# Designing a minibinder for a Bacillus DUF1433 protein

Let us begin with the surface our binder covers: a stretch of β-sheet and its bordering loops on a DUF1433 domain-containing protein from Bacillus. It offers an exposed strand edge, a hydrophobic patch and a cluster of acidic side chains.

Here is the target: MKLESDKKERVKDKEQFLVIEAREHMEQYIKEGYKSIEQIDFSSEYDIDPTGGVEVRGYLNNDRDKKFSGIYDPTNKKIGVALVDAKEK

And here is our 93-residue starting binder: RNIRVDLSPEAKEKVRRFYEAFGREKFEKIIKLVKEEEDDDGVSIEKLDALADELQEKNPGIDLSRKDAVYVLKVLAKLIRVLSIDEIEELLQ

A model of the two together, with the target as the first chain:
């Protein structure tokens, strides 16, 4: 049987998979719903709640004053709530 | 600020069930507790988890899972950054 560190790595890999999925959906959500989005930069920080909901954050168009955040719902594969500092289409 | 808030139907329903489970008076108090835990980066998931435990302990028999309570508190922590309580209630209509 593998070491305790191998189990920790598998849990971390699964978590990173979920975070990548959340970021992909968030990016699609922002590009589809907002005007003049040329670049989306994600902060490395995230959290995952007990339902699996993933909060992601970042900045738009290389502008640290243009922030976004959202919570990805992996059960329904959609963004549950989003705050995006950009003009809606 | 003119930041638009968007809530999925599923998230809205969970927040609405939370509101109905506690009622307006308790909902307003819960919002104040979330605001008190807010820092520059929002509210940590650890603090929201602890608040969910407290709410369930003080309200036994409530028809709301602990997991959903944590999720809703996390959603509310985001909404309160841009919306008043009255605006949140309108959003749930």

The binder's first strand pairs with the target's backbone at Ala82, while its fourth helix lies across the sheet, from target Pro50 to Leu83. Every binding verdict comes from assessing a predicted interface, so structures and outcomes alike are computed, not measured. Each round modifies the working design, the best so far, and is judged against it.

1. There is reason to expect that Arg4→Leu makes binding to the target weaker. In the binder's first strand, arginine forms a salt bridge with target Glu88. Leucine touches target Tyr34 and Glu88 but cannot pair with a charge, and the fourth helix loses contact with target Pro50. Either loss may matter, and we keep arginine.

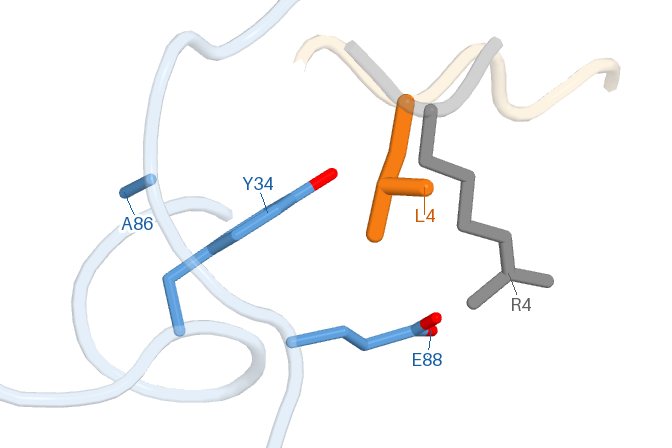
Arg4→Leu beside target Tyr34, Ala86 and Glu88, with the old side chain gray, the new one orange and target residues blue. Here and below, any dashes link polar atoms that lie close in one sampled model; the description keeps to bonds found in a majority of the models.

2. Once Arg4→Asn is introduced, the design becomes a tighter binder in the prediction. Asparagine also gives up the salt bridge and touches target Tyr34 and Glu88, but it adds a backbone-to-backbone hydrogen bond with target Val84 and a bond to the backbone of target Ala86. The target Pro50 contacts vanish here too, so the extended strand pairing plausibly separates asparagine from leucine. Asn4 joins the working design.

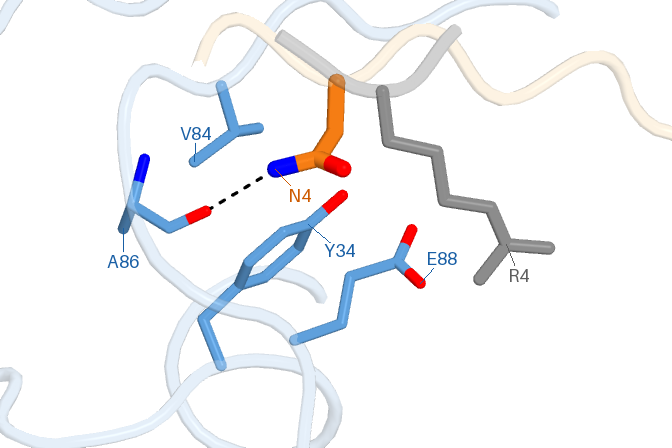
Arg4→Asn with target Tyr34, Val84, Ala86 and Glu88.

3. We assess Lys74→Arg, and the predicted verdict is a loss. This fourth-helix lysine rests against target Ile71 and hydrogen-bonds to the backbone of target Gly53. Arginine keeps that bond, adds one to the backbone of target Asp47 and forms salt bridges with target Asp49 and Glu55, but leaves Ile71. That looks attractive on paper, so the contacts do not readily explain the result. Lysine stays.

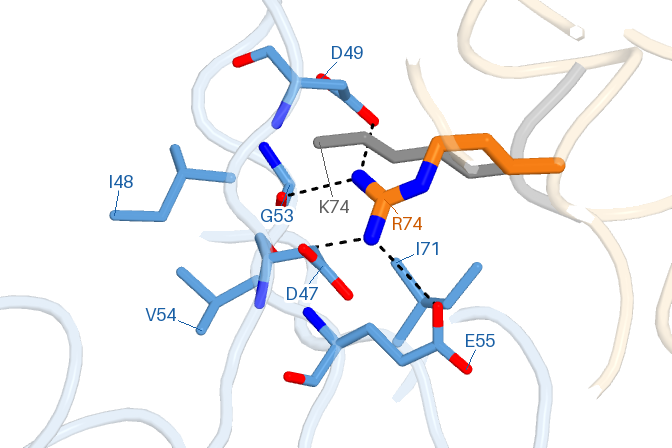
Lys74→Arg among target Asp47, Asp49, Gly53, Glu55 and Ile71.

4. We have reason to expect that Ile45→Leu and Lys67→Ala together make binding stronger. In the third helix, leucine meets target Asp47 and Asp49 just as isoleucine does. In the fourth, lysine's contacts with target Thr51 and Thr75 give way to alanine against target Pro50, which binder Val70 also regains. A small side chain may let the helix settle against this loop, though we cannot credit either replacement alone. Both carry forward.

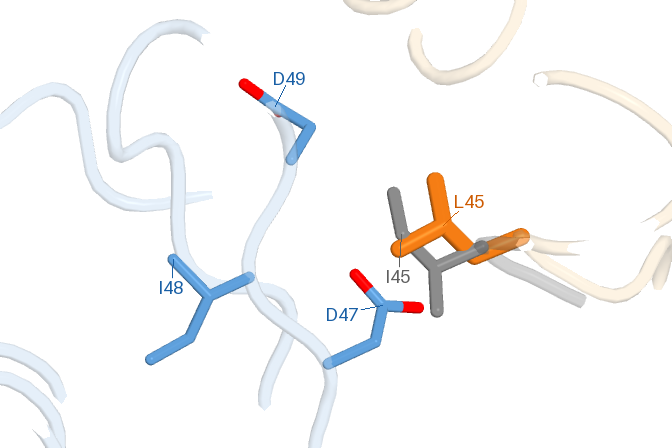
Ile45→Leu beside target Asp47, Ile48 and Asp49.

5. With Glu10→Trp and Tyr71→Asn introduced, the design is predicted to become a far weaker binder. Tryptophan, in the first helix, still touches target Lys78 but loses glutamate's salt bridge to it and the contact with target Asn76. In the fourth helix, asparagine trades tyrosine's packing against target Asp49 and Ile71 for a hydrogen bond to target Thr51. Lost charge pairing and lost ring packing could both contribute, and we keep neither replacement.

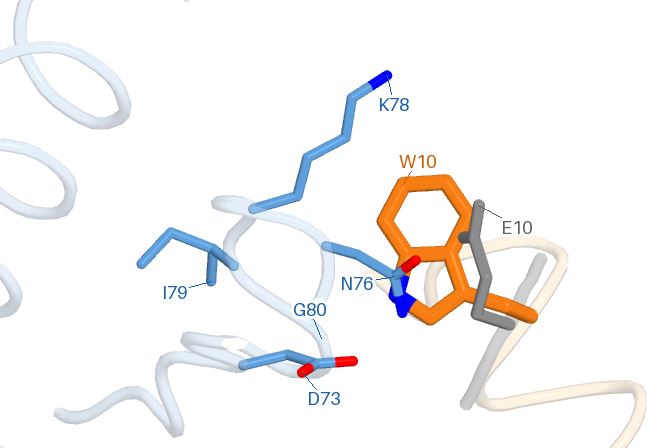
Glu10→Trp near target Asp73, Asn76 and Lys78.

6. Next comes Leu45→Tyr, and the computed verdict is a large loss. Leucine lies against target Asp47 and Asp49; tyrosine shifts to Asp49 and Pro50, while binder Ala67 and Val70 lose their hold on that proline. The bulky ring probably crowds the fourth helix away from it. We retain leucine.

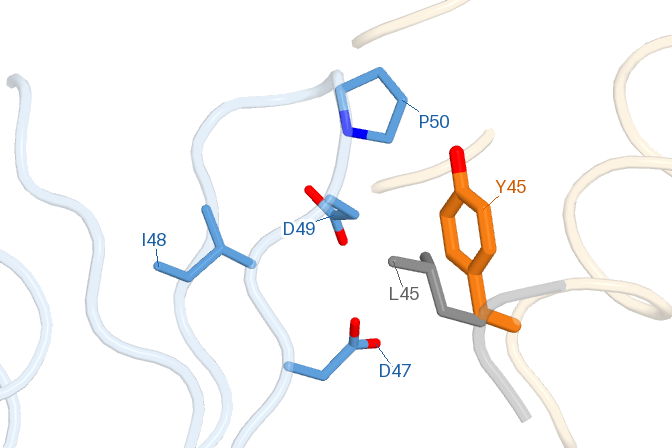
Leu45→Tyr with target Asp47, Ile48, Asp49 and Pro50.

7. There is reason to expect that Leu7→Asn weakens binding. This first-strand leucine covers target Val81, whereas the similarly sized but polar asparagine finds no lasting partner. Binder Asn4 also loses its bonds to target Val84 and Ala86, suggesting that one hydrophobic contact helps seat the whole strand. Leucine remains.

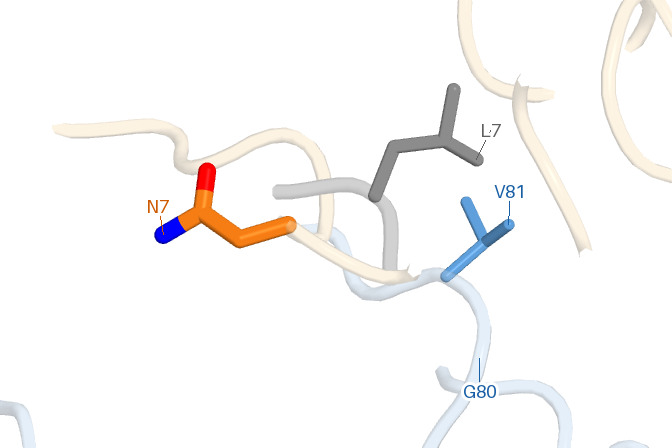
Leu7→Asn beside target Gly80 and Val81.

8. Once Asn2→Val is introduced, modelled binding becomes neither tighter nor weaker. Near the start of the first strand, asparagine only grazes target Asp85, and valine makes no consistent contact. There seems to be little at stake here, and the working design is unchanged.

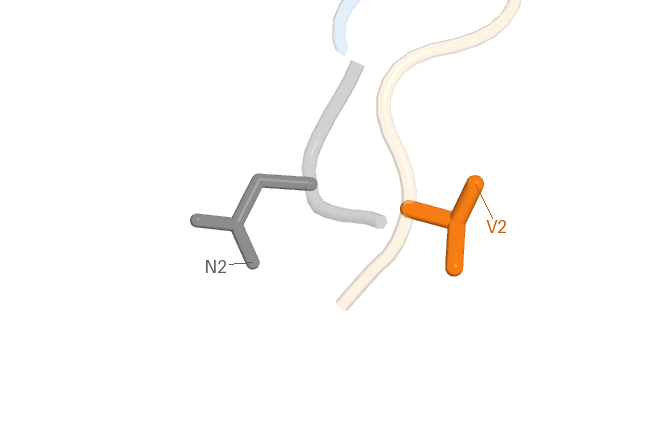
Asn2→Val, with no target residue near enough to draw.

9. We turn to Asp6→Phe, and the predicted verdict is a gain. Aspartate, in the first strand, hydrogen-bonds to target Tyr29. Phenylalanine gives up that bond but lies against both Tyr29 and target Ile79, preserving the backbone pairing with target Ala82. Binder Ser8 also gains a bond to the backbone of target Gly80. Covering aromatic and aliphatic surface is apparently worth more than the original polar link. We adopt Phe6.

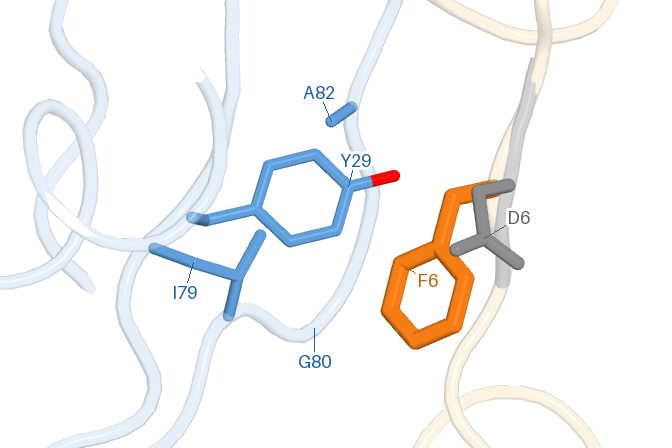
Asp6→Phe with target Tyr29, Ile79, Gly80 and Ala82.

10. We can expect Val75→Tyr to make binding weaker. From the fourth helix, valine contacts target Val81, and tyrosine extends this to target Ile71 and Gly80. But binder Ala11 loses its contact with that glycine, and binder Ser8 loses one bond to it. The ring seems to take space its neighbours already use, so we keep valine.

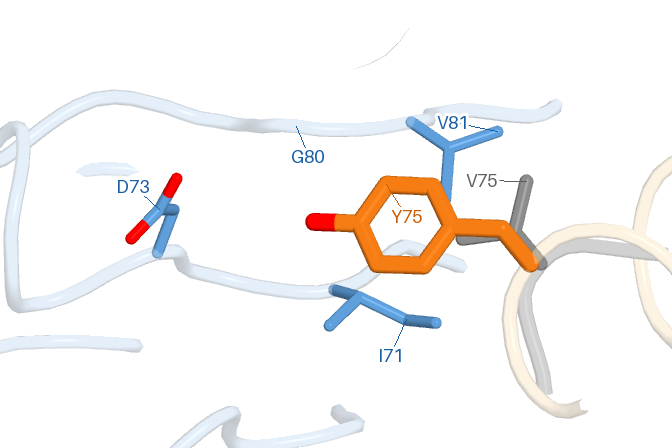
Val75→Tyr near target Ile71, Asp73, Gly80 and Val81.

11. With Asn2→Gly in place, the design is predicted to bind about as tightly as before. Asparagine brushes target Val84, Asp85 and Ala86, and glycine still skims the first two. As with valine, the result suggests that this side chain contributes little. Asn2 stays.

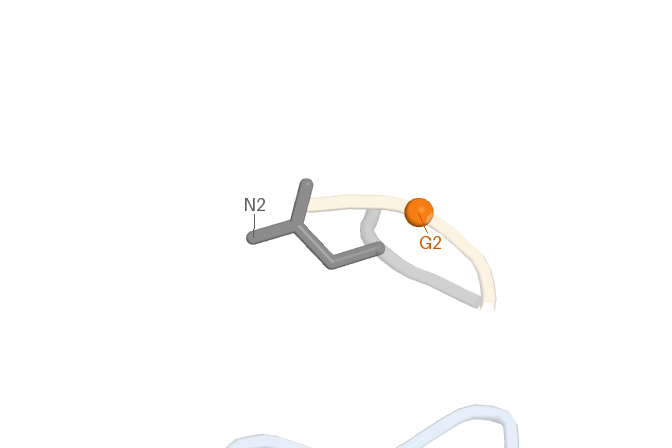
Asn2→Gly, with no target residue within drawing distance.

12. We assess Lys14→Arg with Asp41→Gly, and the computed verdict is neutral. In the first helix, lysine has no regular partner and arginine only just reaches target Thr51. Glycine, in a binder loop, loses aspartate's backbone hydrogen bond to target Arg57. Both positions look peripheral, although opposing effects could cancel. Neither replacement is kept.

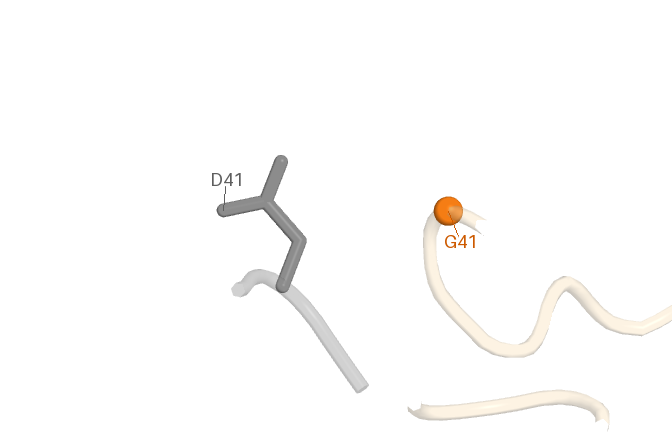
Asp41→Gly, with the old binder laid onto the new pose and no target residue close enough to draw.

13. There is reason to expect that Tyr71→Glu makes binding weaker. Like asparagine earlier, glutamate hydrogen-bonds to target Thr51 and abandons target Asp49 and Ile71. This time the replacement stands alone, so we can infer that the tyrosine matters. A negative charge near the target's acidic residues may also be unwelcome. We keep tyrosine.

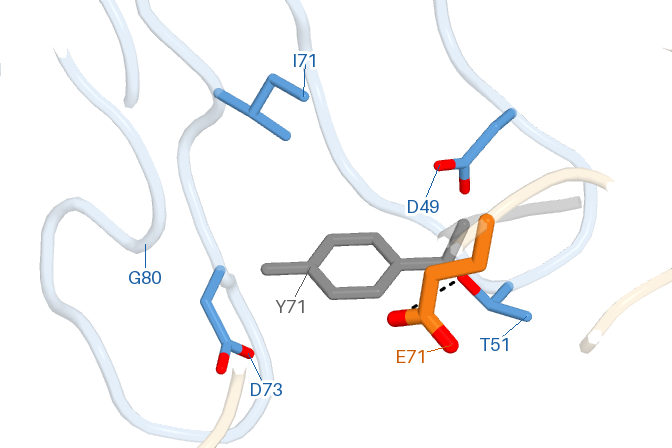
Tyr71→Glu among target Asp49, Thr51, Ile71 and Asp73.

14. Once Phe6→His and Asp41→Glu are introduced, predicted binding is neither tighter nor weaker. Histidine preserves the contacts with target Tyr29 and Ile79 and the strand pairing, adds packing against target Val81 and Ala82, and bonds to the backbone of Ile79. Glutamate loses the backbone bond to target Arg57 and scarcely reaches it. Another flat ring may therefore serve at position 6, but we stay with Phe6 and Asp41.

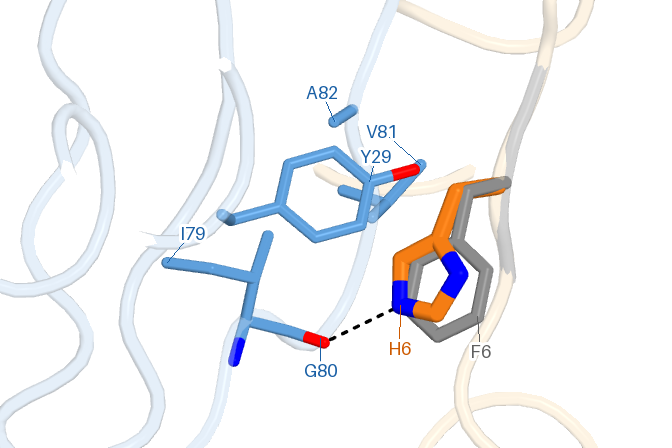
Phe6→His with target Tyr29, Ile79, Val81 and Ala82.

15. For Lys78→Thr with Arg81→Met, both in the binder's fourth helix, the predicted verdict is neutral. Lysine reaches widely across the sheet, with a salt bridge to target Glu55 and a hydrogen bond to target Ser69, but sits near the positive target Arg57. Threonine touches just target Val81 and Leu83, while methionine, like arginine, meets Leu83. Binder Leu79 also picks up target Val81. New hydrophobic contact and reduced repulsion may offset the lost polar bonds. Neither replacement carries forward.

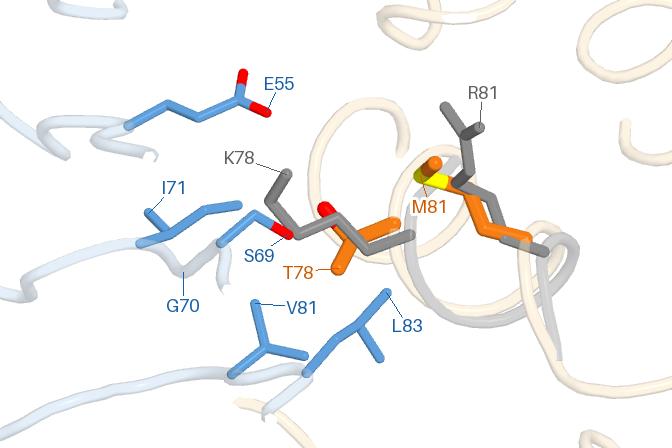
Lys78→Thr and Arg81→Met over target Glu55, Ser69, Ile71, Val81 and Leu83.

16. We can expect Ser8→Asp with Glu10→Phe to make binding neither stronger nor weaker. In the loop after the first strand, aspartate loses one hydrogen bond to target Gly80 but keeps the backbone pairing. Phenylalanine forfeits the salt bridge to target Lys78 and leans on target Asp73 and Asn76, perhaps an even trade. The working design stands.

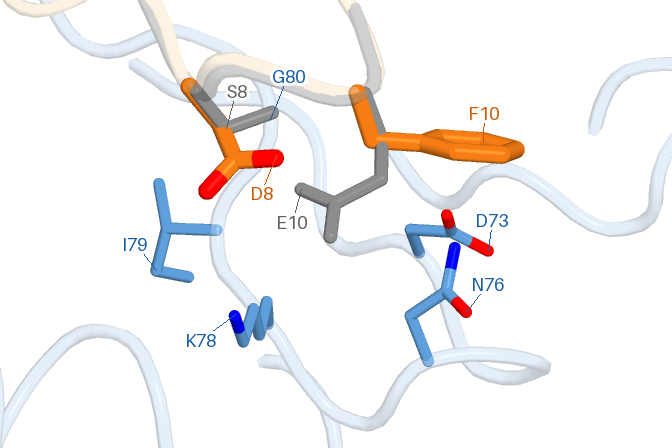
Ser8→Asp and Glu10→Phe near target Asp73, Asn76, Lys78 and Gly80.

17. Once Tyr71→Ile is introduced, the design is predicted to become a far weaker binder. Isoleucine touches target Thr51 instead of Asp49 and Ile71, and the fourth helix loses contacts toward both ends, from binder Ala67 to target Pro50 and from binder Arg81 to target Leu83. Polar, acidic and aliphatic substitutes all miss the same two partners, which points to tyrosine's reach and shape. Tyrosine stays.

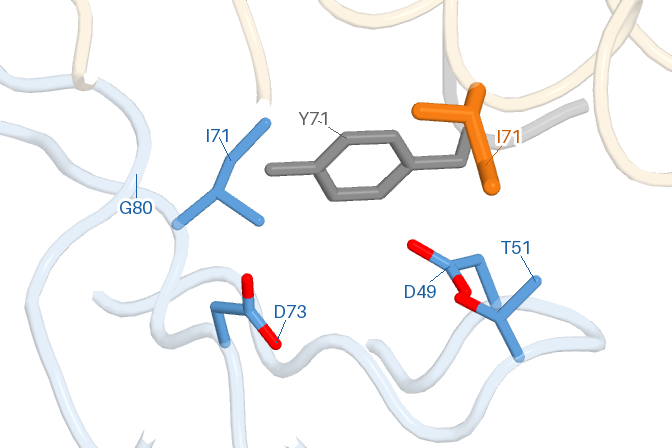
Tyr71→Ile among target Asp49, Thr51, Ile71 and Asp73.

Our best design overall is therefore the one from round 9, carrying Arg4→Asn, Asp6→Phe, Ile45→Leu and Lys67→Ala. It is predicted to bind far better than the starting design, and its interface is modelled with confidence.

Here is its sequence: RNINVFLSPEAKEKVRRFYEAFGREKFEKIIKLVKEEEDDDGVSLEKLDALADELQEKNPGIDLSRADAVYVLKVLAKLIRVLSIDEIEELLQ

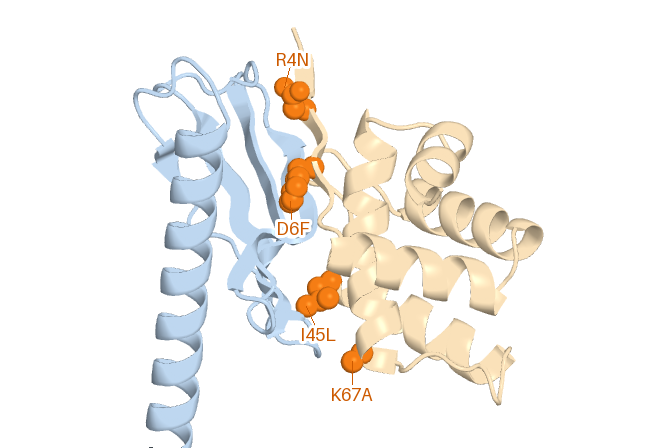
The whole final complex, with the target pale blue, the binder pale orange and side chains that differ from the start as orange spheres.

So what does this target want? Along its exposed edge, the predictions favor a paired binder strand, with asparagine at position 4 bonding to the target's backbone, a flat ring at 6 against target Tyr29 and Ile79, and a hydrophobic leucine at 7 over target Val81.

Across the sheet, they favor tyrosine at binder position 71, spanning target Asp49 and Ile71, lysine at 74 by the acidic cluster, and a compact valine at 75. Binder Leu45 and Ala67 are favored as a pair beside the target's stretch from Asp47 to Pro50. Binder position 2 appears tolerant, as do 8, 10, 14, 41, 78 and 81, though we see those change only in pairs.

The predictions argue against tyrosine's bulk at binder positions 45 and 75, leucine at 4, a polar residue at 7, arginine at 74 and giving up the ring at 71. They favor side chains that fill their own space while leaving their neighbours seated.